The target is a bacterial acylphosphatase, possibly one domain of a longer protein: MPVSHMFISGRVQGVGFRYFVARLASKYSVCGFVRNLANGDVEVYAEGEEKELDEFRSKVKTGPSHALVVRVAENGVPIMSSNFKSFDILEDE
The binder is a nanobody of 114 residues, and the starting design reads: QVQLQESGGGLVQAGGSLRLSCAASGSTFKIYEMGWYRQAPGKQREFVAISVLGLTRYAGSVKGRFTISRDNAKNTVYLQMNSLEPEDTAVYYCNVLTSVENYWGQGTQVTVSA

Predicted complex (target, then binder):
């Protein structure tokens, strides 16, 4: 099962970004989490089927209408099994 | 700037073992992922193992033979490779993800002779 692990920089906190990601996760049936980081970034970790995860990843990088995504640091890893049963918004780091 | 220093590669006979190490230095950002990839001649780079969020994951071809471990105090990741086969011959790359960038090592050669 592929994994997408992204760190998203820009005007991305306080603009509904985490809720936007959670809705995308439900739409594309991906599991994992999203949270705000102390440095102002948003962290997204997602596991899902390859096609759905690719769509999810692409739309996350667009962000919601009031966000400005400036940079994304990311990695994608094909793994055999899921570690998550749901997609959660975690407490801020 | 994160700098990655791999070590532990070499020549080994089939059935043997090797332990790779990769030390990450120069990072002022938290390291979220550390992992190993490999590239055999004429093939694309492929995933081997990763340590993320306190969890480990392996490519199917190495599961049960390879073990990844991580020393967070030293920002160092290890790959214990047991029961090596000629098909494991490749350049092995360390990979590190921070909140800023995805970093790659220069690679270390592992050669498994029959």
């Amino acid at each position: 099962m592929p994994v997408s692990h992204m760190f998203i920089s820009g005007r991305v906190q306080g603009v509904g970004f985490r809720y936007f990601v959670a809705r995308l996760a439900s739409k594309y049936s991906v599991c994992g989490f999203v949270r705000n980081l102390a440095n102002g970034d948003v962290e997204v970790y997602a596991e899902g089927e390859e096609k759905e995860l690719d769509e999810f990843r692409s739309k996350v990088k667009t962000g919601p209408s009031h966000a400005l995504v400036v940079r994304v640091a990311e990695n994608g890893v094909p793994i055999m099994s899921s570690n998550f049963k749901s997609f959660d918004i975690l407490e801020d780091e | 700037q994160v700098q990655l220093q791999e070590s532990g590669g070499g020549l080994v006979q089939a059935g043997g073992s090797l332990r790779l190490s990769c030390a990450a230095s120069g990072s002022t950002f938290k390291i979220y992922e550390m992992g190993w990839y490999r590239q055999a001649p004429g093939k694309q780079r492929e995933f081997v193992a990763i340590s993320v969020l306190g969890l480990t994951r392996y490519a199917g071809s190495v599961k049960g033979r390879f073990t990844i471990s991580r020393d967070n105090a030293k920002n160092t990741v290890y790959l214990q490779m047991n029961s090596l086969e000629p098909e494991d011959t490749a350049v092995y790359y360390c990979n590190v993800l921070t909140s800023v960038e995805n970093y790659w090592g220069q690679g270390t050669q592992v050669t498994v002779s029959a």

Both chains are numbered sequentially from their first residue, so the nanobody positions do not follow an antibody numbering scheme. Acylphosphatases are small enzymes that hydrolyse acyl phosphates. Every structure and every outcome described here comes from a structure prediction model; none has been tested at the bench.

The site on the target is mostly strand. It includes H5, F7, F33, L37, Y45 and the run from A73 to I79, with N39, M80, N83, F84 and E93 contributed by loops. It offers the binder greasy and aromatic surface, polar groups such as N75 and N83, and acidic E93 toward one side.

In the starting model, all three CDRs of the nanobody take part. In CDR1, K30 forms a salt bridge with target E93, Y32 packs on F7 and hydrogen-bonds to E93, and E33 packs on H5 while hydrogen-bonding to H5 and N75. In CDR2, I50 sits on V77, V52 on Y45, L53 among F33, Y45 and F84, L55 on N83, and R57 against I79 and N83. In CDR3, L97 covers H5, F7, A73 and E74, S99 packs on F7, N95 hydrogen-bonds to N75, and the N102 side chain hydrogen-bonds to the backbone of E74. Two framework residues help: Y37 hydrogen-bonds to N75, and F47 packs on V77, P78 and I79.

The first mutant carries Y58P, at the end of CDR2. Judged against the parent, here the starting design, Y58P confers diminished predicted binding to the target, and the parent stays. Y58 makes only a light contact with target M80, so little direct contact is at stake. With P58 the model no longer places the nanobody with confidence. The contacts do not explain why, though proline's rigidity may disturb the loop.

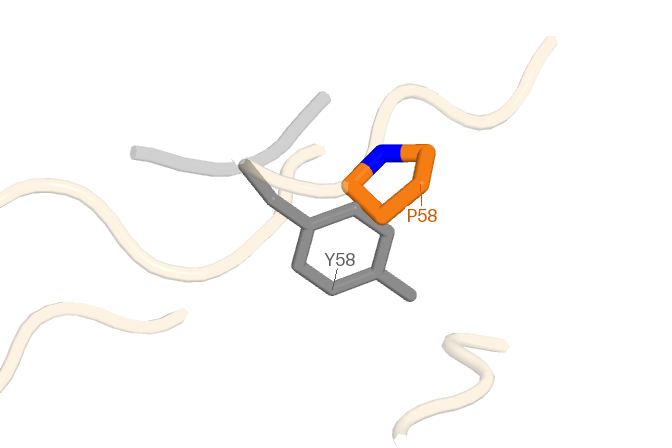
Close-up of Y58P, with the old side chain in gray and the new one in orange; no target residue (blue) is close enough to be drawn. In every panel, a dashed line is a polar contact in that particular model; the text follows the consensus of the predictions, so the two can differ.

The next mutant joins two CDR2 substitutions, L55R/R57S. With L55R/R57S, predicted binding improves, and the double mutant becomes the parent. L55 packs on target N83; R55 keeps that packing and adds a hydrogen bond to N83. R57 packs on I79 and N83, whereas S57 only grazes I79 and M80. A plausible reading is that a polar, charged side chain suits N83 better than leucine does, but the two substitutions are not separated here.

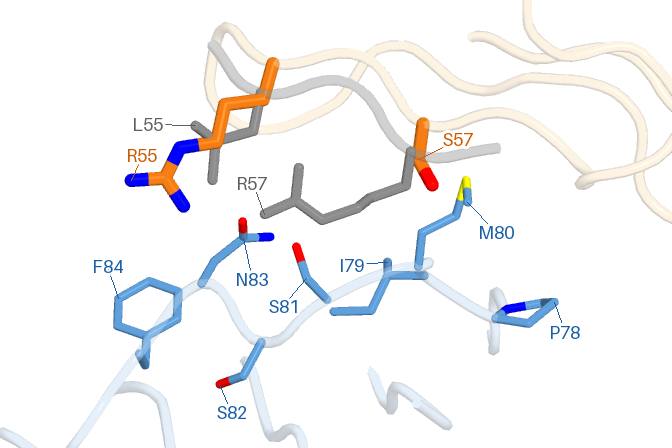
Close-up of L55R/R57S, with target residues P78 to F84 drawn, N83 among them.

V52I, in the middle of CDR2, comes next. When V52I is modeled, the complex with the target is predicted to be stabilized, and I52 is carried forward. In this parent V52 has only a light contact with target H5, while I52 packs on Y45. The hydrogen bond between binder S99 and target N39 disappears, evidently at an affordable price. The extra carbon of isoleucine probably gives fuller contact with the tyrosine ring.

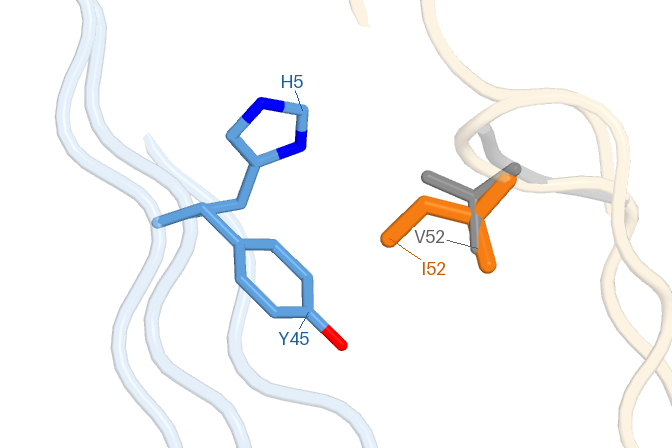
Close-up of V52I beside target residues H5 and Y45.

Y32R/I52F changes CDR1 and CDR2 together. Judged against the parent, Y32R/I52F confers greatly diminished predicted binding to the target, so Y32 and I52 stay. Y32 packs on target F7 and I52 on Y45; for the mutant the model offers no pose it trusts. Trading an aromatic ring for a charge next to F7 is a likely problem, as is fitting a bulkier ring at position 52, but this pair cannot say which matters more.

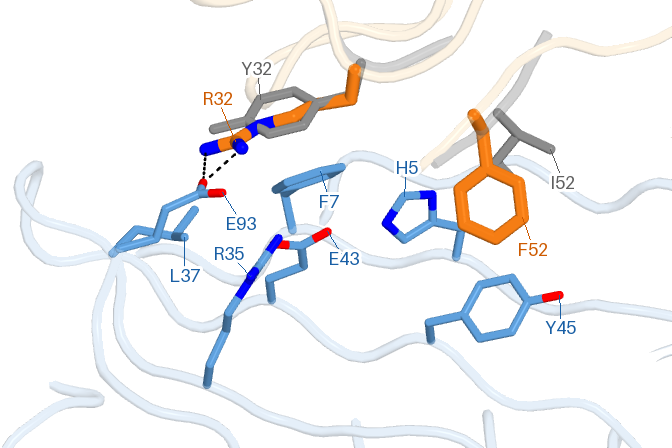
Close-up of Y32R/I52F, with target residues F7, Y45 and E93 among those drawn.

The next mutant has a single CDR2 substitution, L53S. With L53S, predicted binding weakens sharply, and the parent is kept. L53 packs on target F33 and Y45, two aromatic residues. Serine is small and polar and cannot replace that greasy contact, which is probably why the model loses its confident placement.

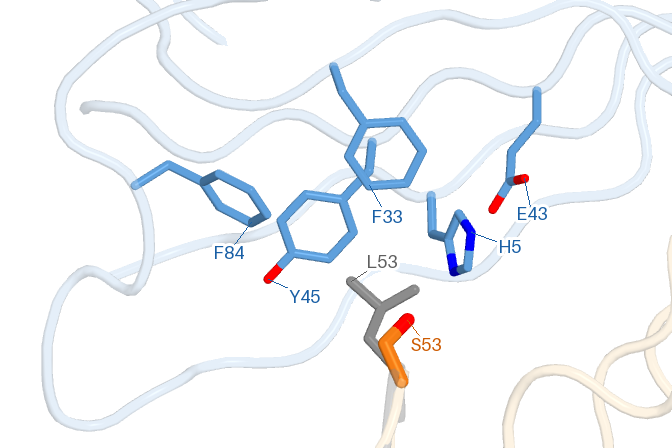
Close-up of L53S, with target residues F33, Y45 and F84 among those drawn.

In CDR3, L97G/T98G removes two neighboring side chains. When L97G/T98G is modeled, the complex with the target is predicted to be strongly destabilized, and the parent stands. L97 packs on target H5, F7, A73 and E74, a broad contact for one residue, while T98 only brushes F7 and A73. Glycine has no side chain to fill either place. The loss of L97 looks like the heavier one, though the pair was not split.

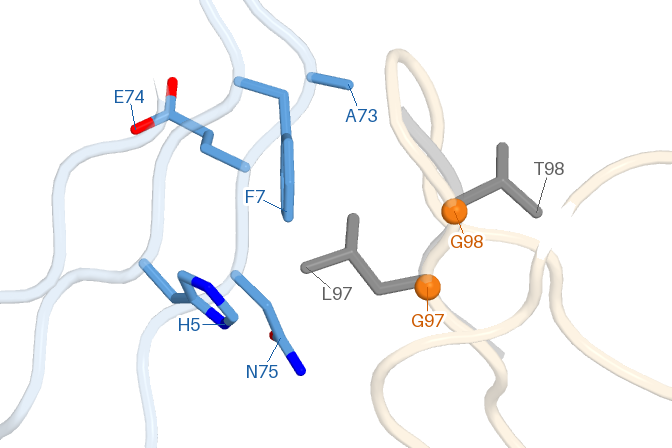
Close-up of L97G/T98G, laid onto the parent's pose, with target residues H5, F7, A73, E74 and N75 drawn.

E33T/L53S pairs a CDR1 substitution with the serine already seen at position 53. Judged against the parent, E33T/L53S confers far weaker predicted binding to the target, and neither change is kept. E33 packs on target H5 and hydrogen-bonds to H5 and N75, and L53 sits on F33 and Y45. No trustworthy pose remains. L53S alone has the same effect in this same parent, so it may account for the result, and the cost of E33T stays unknown.

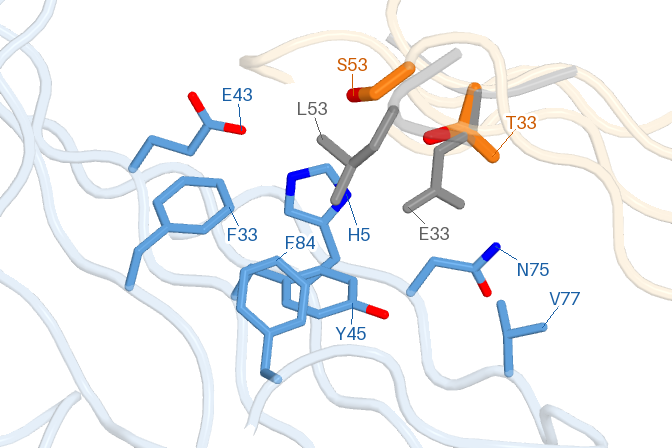
Close-up of E33T/L53S, laid onto the parent's pose, with target residues H5, N75, F33 and Y45 among those drawn.

Y58P now returns, in a parent that carries R55, S57 and I52. With Y58P, predicted binding improves this time, and P58 joins the parent. Position 58 itself hardly changes, since proline touches target M80 as lightly as tyrosine does. The gain shows next door: S57 now packs on I79, and its side chain hydrogen-bonds to the backbone of M80. Proline's rigidity may hold the loop in a shape that favors S57. The reversal shows that the value of a substitution can depend on its surroundings, though not which earlier change matters.

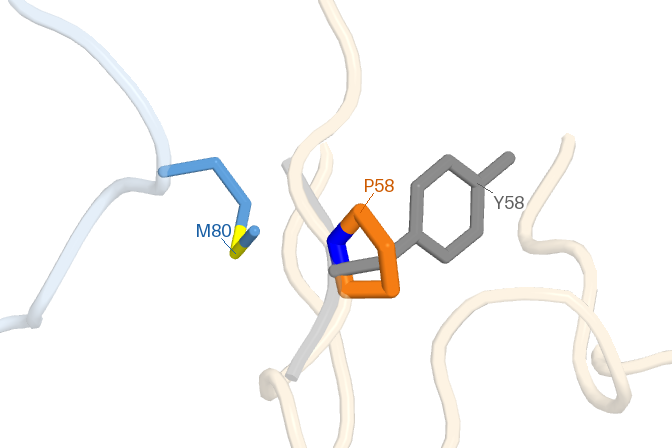
Close-up of Y58P in the newer parent, beside target residue M80.

L53S/S57Y changes two CDR2 positions. When L53S/S57Y is modeled, the complex with the target is predicted to be severely destabilized, so L53 and S57 remain. In this parent L53 packs on target F33, Y45 and F84, and S57 has its contacts with I79 and M80. Neither set survives in a pose the model trusts. The loss of leucine's greasy surface is again a likely cause; what tyrosine does at 57 is not isolated.

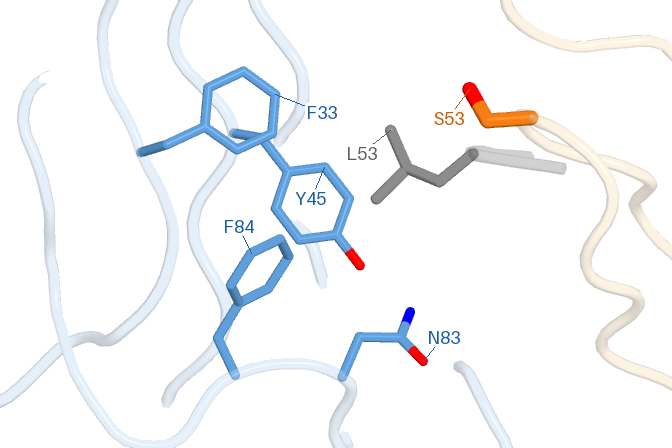
Close-up of L53S from the double mutant, laid onto the parent's pose, with target residues F33, Y45, N83 and F84 drawn.

K30Y/N102W alters one residue in CDR1 and one in CDR3. Judged against the parent, K30Y/N102W confers much poorer predicted binding to the target, and the parent stays. K30 forms the salt bridge with target E93, and the N102 side chain hydrogen-bonds to the backbone of E74. Tyrosine cannot supply the positive charge, and tryptophan is far larger than asparagine. Either could be responsible for the lost placement.

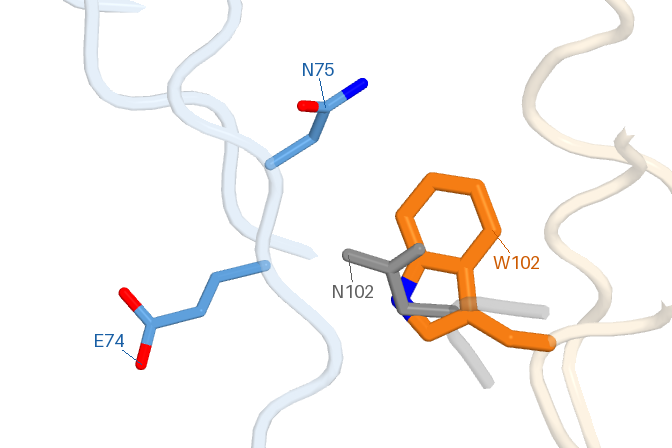
Close-up of N102W from the double mutant, beside target residues E74 and N75.

Y32R/S57K puts a positive charge at two positions. With Y32R/S57K, predicted binding weakens drastically, and neither lysine nor arginine is carried forward. Y32 packs on target F7, and S57 contacts I79 and the backbone of M80. Arginine is a poor substitute for an aromatic ring against phenylalanine, which may explain part of the loss, but the share due to S57K is unresolved.

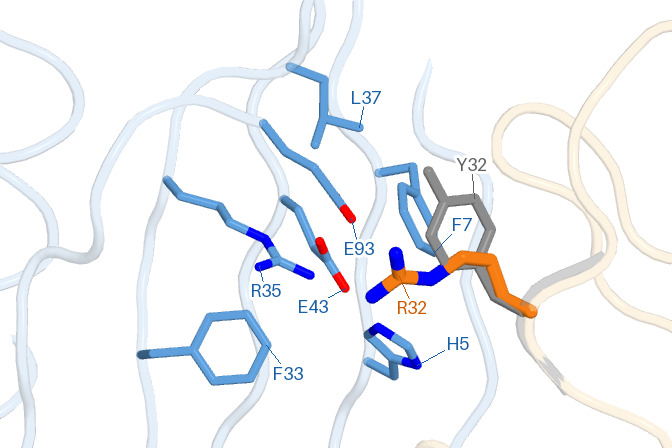
Close-up of Y32R from the double mutant, laid onto the parent's pose, with target residues F7, L37, E43 and E93 among those drawn.

L53V is a gentler change at position 53. When L53V is modeled, the complex with the target is nonetheless predicted to be strongly destabilized, and L53 is retained. Valine is still greasy, yet the model loses its confident pose. Leucine packs on target F33, Y45 and F84, and the shorter valine probably cannot fill the same space. Greasiness alone is not enough here; size appears to count too.

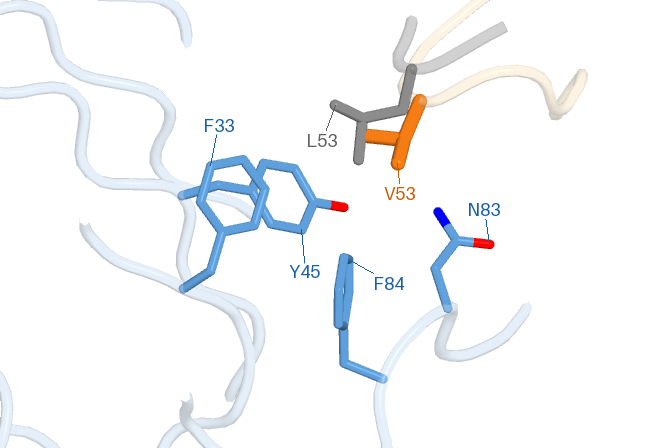
Close-up of L53V beside target residues F33, Y45, N83 and F84.

I50Q acts at the start of CDR2. Judged against the parent, I50Q confers far weaker predicted binding to the target, and I50 stays. I50 packs on target V77, a contact between two greasy side chains. Glutamine is similar in length but polar, so it likely pays a price for being buried against valine, and no reliable pose is found.

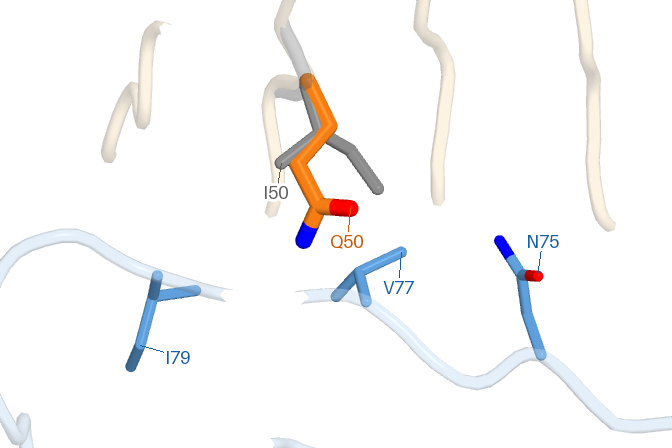
Close-up of I50Q, laid onto the parent's pose, with target residues N75, V77 and I79 drawn.

E33I/R55S removes a charged side chain from CDR1 and another from CDR2. With E33I/R55S, predicted binding weakens severely, and the parent is unchanged. E33 hydrogen-bonds to target H5 and N75, and R55 hydrogen-bonds to and packs on N83. Isoleucine cannot hydrogen-bond through its side chain, and serine is much shorter than arginine. Both losses are plausible causes, and the pair does not rank them.

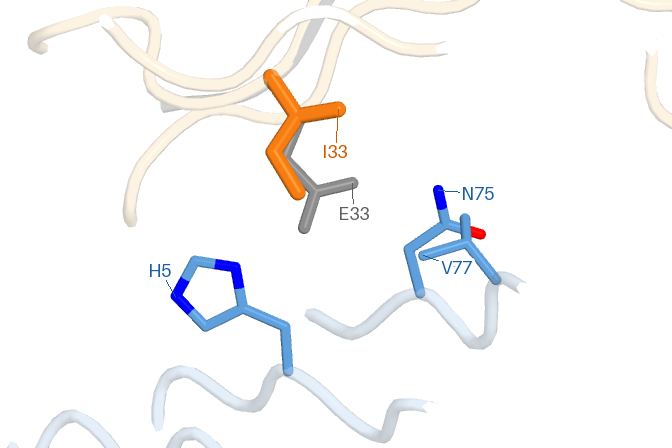
Close-up of E33I from the double mutant, laid onto the parent's pose, with target residues H5, N75 and V77 drawn.

E101Q is a subtle change in CDR3. When E101Q is modeled, the complex with the target is predicted to be destabilized, though not drastically, and E101 is kept. Both side chains make the same light contact with target A73, so the contacts do not explain the result. The substitution removes a negative charge at nearly constant size, which hints that the charge has some value.

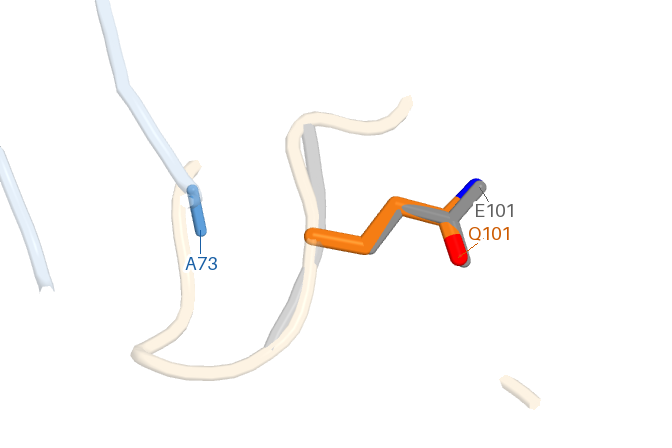
Close-up of E101Q beside target residue A73.

I52F now stands alone. Judged against the parent, I52F confers greatly reduced predicted binding to the target, and I52 remains. Isoleucine packs on target Y45; with phenylalanine no confident placement survives. Two aromatic rings might seem a natural match, but the larger side chain probably does not fit the space available. This also shows that I52F on its own can be severely harmful, at least in the current parent.

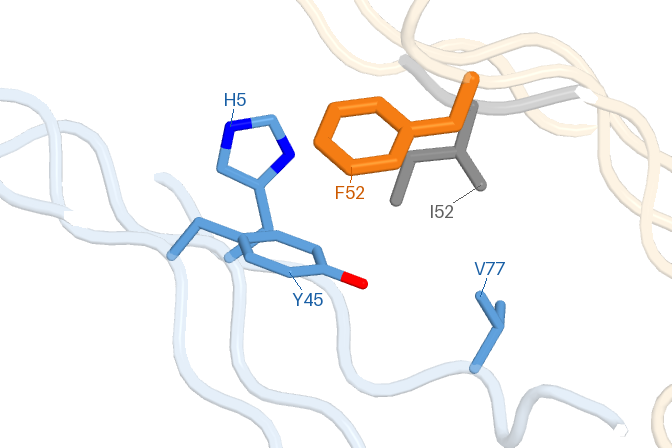
Close-up of I52F beside target residues H5, Y45 and V77.

A59R places a long charged side chain just after P58. With A59R, predicted binding weakens greatly, and the parent keeps its alanine. A59 only grazes target M80, and R59 holds no lasting contact with the target at all. Nearby, R55 loses its packing on N83. The bulk and charge of arginine may disturb this end of CDR2.

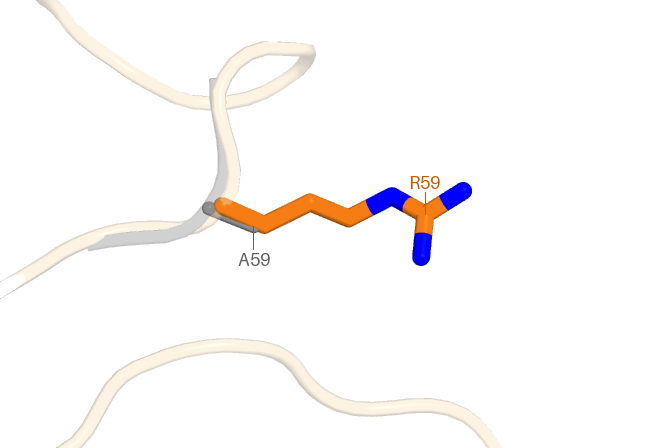
Close-up of A59R; no target residue is close enough to be drawn.

I50R revisits the position that faces target V77. When I50R is modeled, the complex with the target is predicted to be profoundly destabilized, so I50 is retained. As with glutamine, the model gives no dependable pose. Arginine brings both length and charge to a place where isoleucine makes a greasy contact, a poor exchange beside valine.

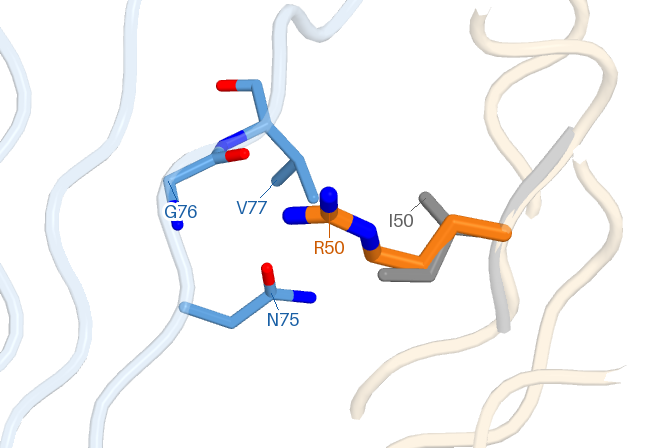
Close-up of I50R, laid onto the parent's pose, with target residues N75, G76 and V77 drawn.

The last mutant is K30N, in CDR1. Judged against the parent, K30N confers diminished predicted binding to the target, and K30 stays. Lysine forms a salt bridge with target E93; asparagine, shorter and uncharged, keeps no stable contact with the target. Losing the opposite charge is the likely reason, and the plain rather than drastic drop suggests a contact that helps without holding the whole complex together.

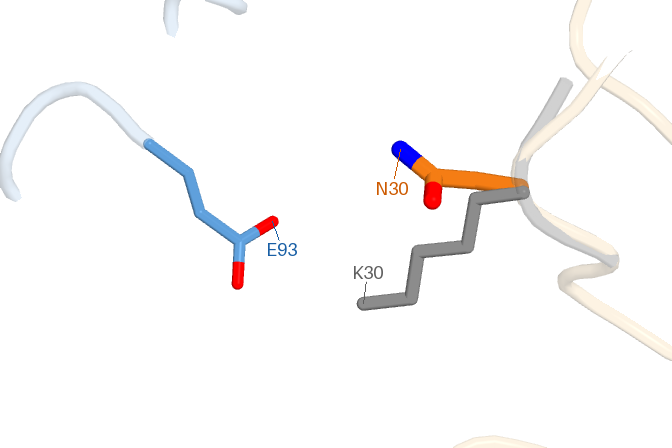
Close-up of K30N beside target residue E93.

The best design is therefore the parent that came out of the second Y58P trial, carrying V52I/L55R/R57S/Y58P relative to the start: QVQLQESGGGLVQAGGSLRLSCAASGSTFKIYEMGWYRQAPGKQREFVAISILGRTSPAGSVKGRFTISRDNAKNTVYLQMNSLEPEDTAVYYCNVLTSVENYWGQGTQVTVSA

It is predicted to bind far better than the starting design, with a confidently modeled interface.

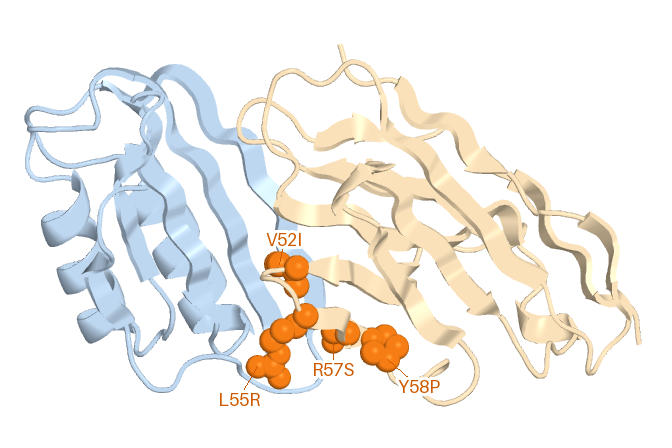
The whole final complex, target in pale blue and binder in pale orange, with the side chains that differ from the start shown as orange spheres.

What this target wants, as far as the predictions go, is a greasy CDR2 core of well-judged size. They favor leucine at 53, against F33, Y45 and F84, where both serine and valine fail. They favor isoleucine at 50, against V77, where glutamine and arginine fail, and isoleucine at 52, against Y45, where valine is weaker and phenylalanine is much worse.

Around that core, polar and charged groups have their own places. Lysine at 30 suits acidic E93, and asparagine there is worse. Arginine at 55 and serine at 57 are favored as a pair, with R55 on N83 and S57 reaching I79 and M80. Proline at 58 helps only in the later background, so it is best judged together with its neighbors. Small alanine at 59 is preferred to arginine, and glutamate at 101 to glutamine, for reasons the contacts leave open.

Other positions carry good contacts but less certain lessons, because they changed only in company. Y32 on F7, E33 with H5 and N75, L97 across H5, F7, A73 and E74, and N102 on the backbone of E74 are sensible to keep, though their separate worth is not established. The predictions advise against putting polar or charged side chains into the greasy CDR2 contacts, trimming L53, or enlarging I52.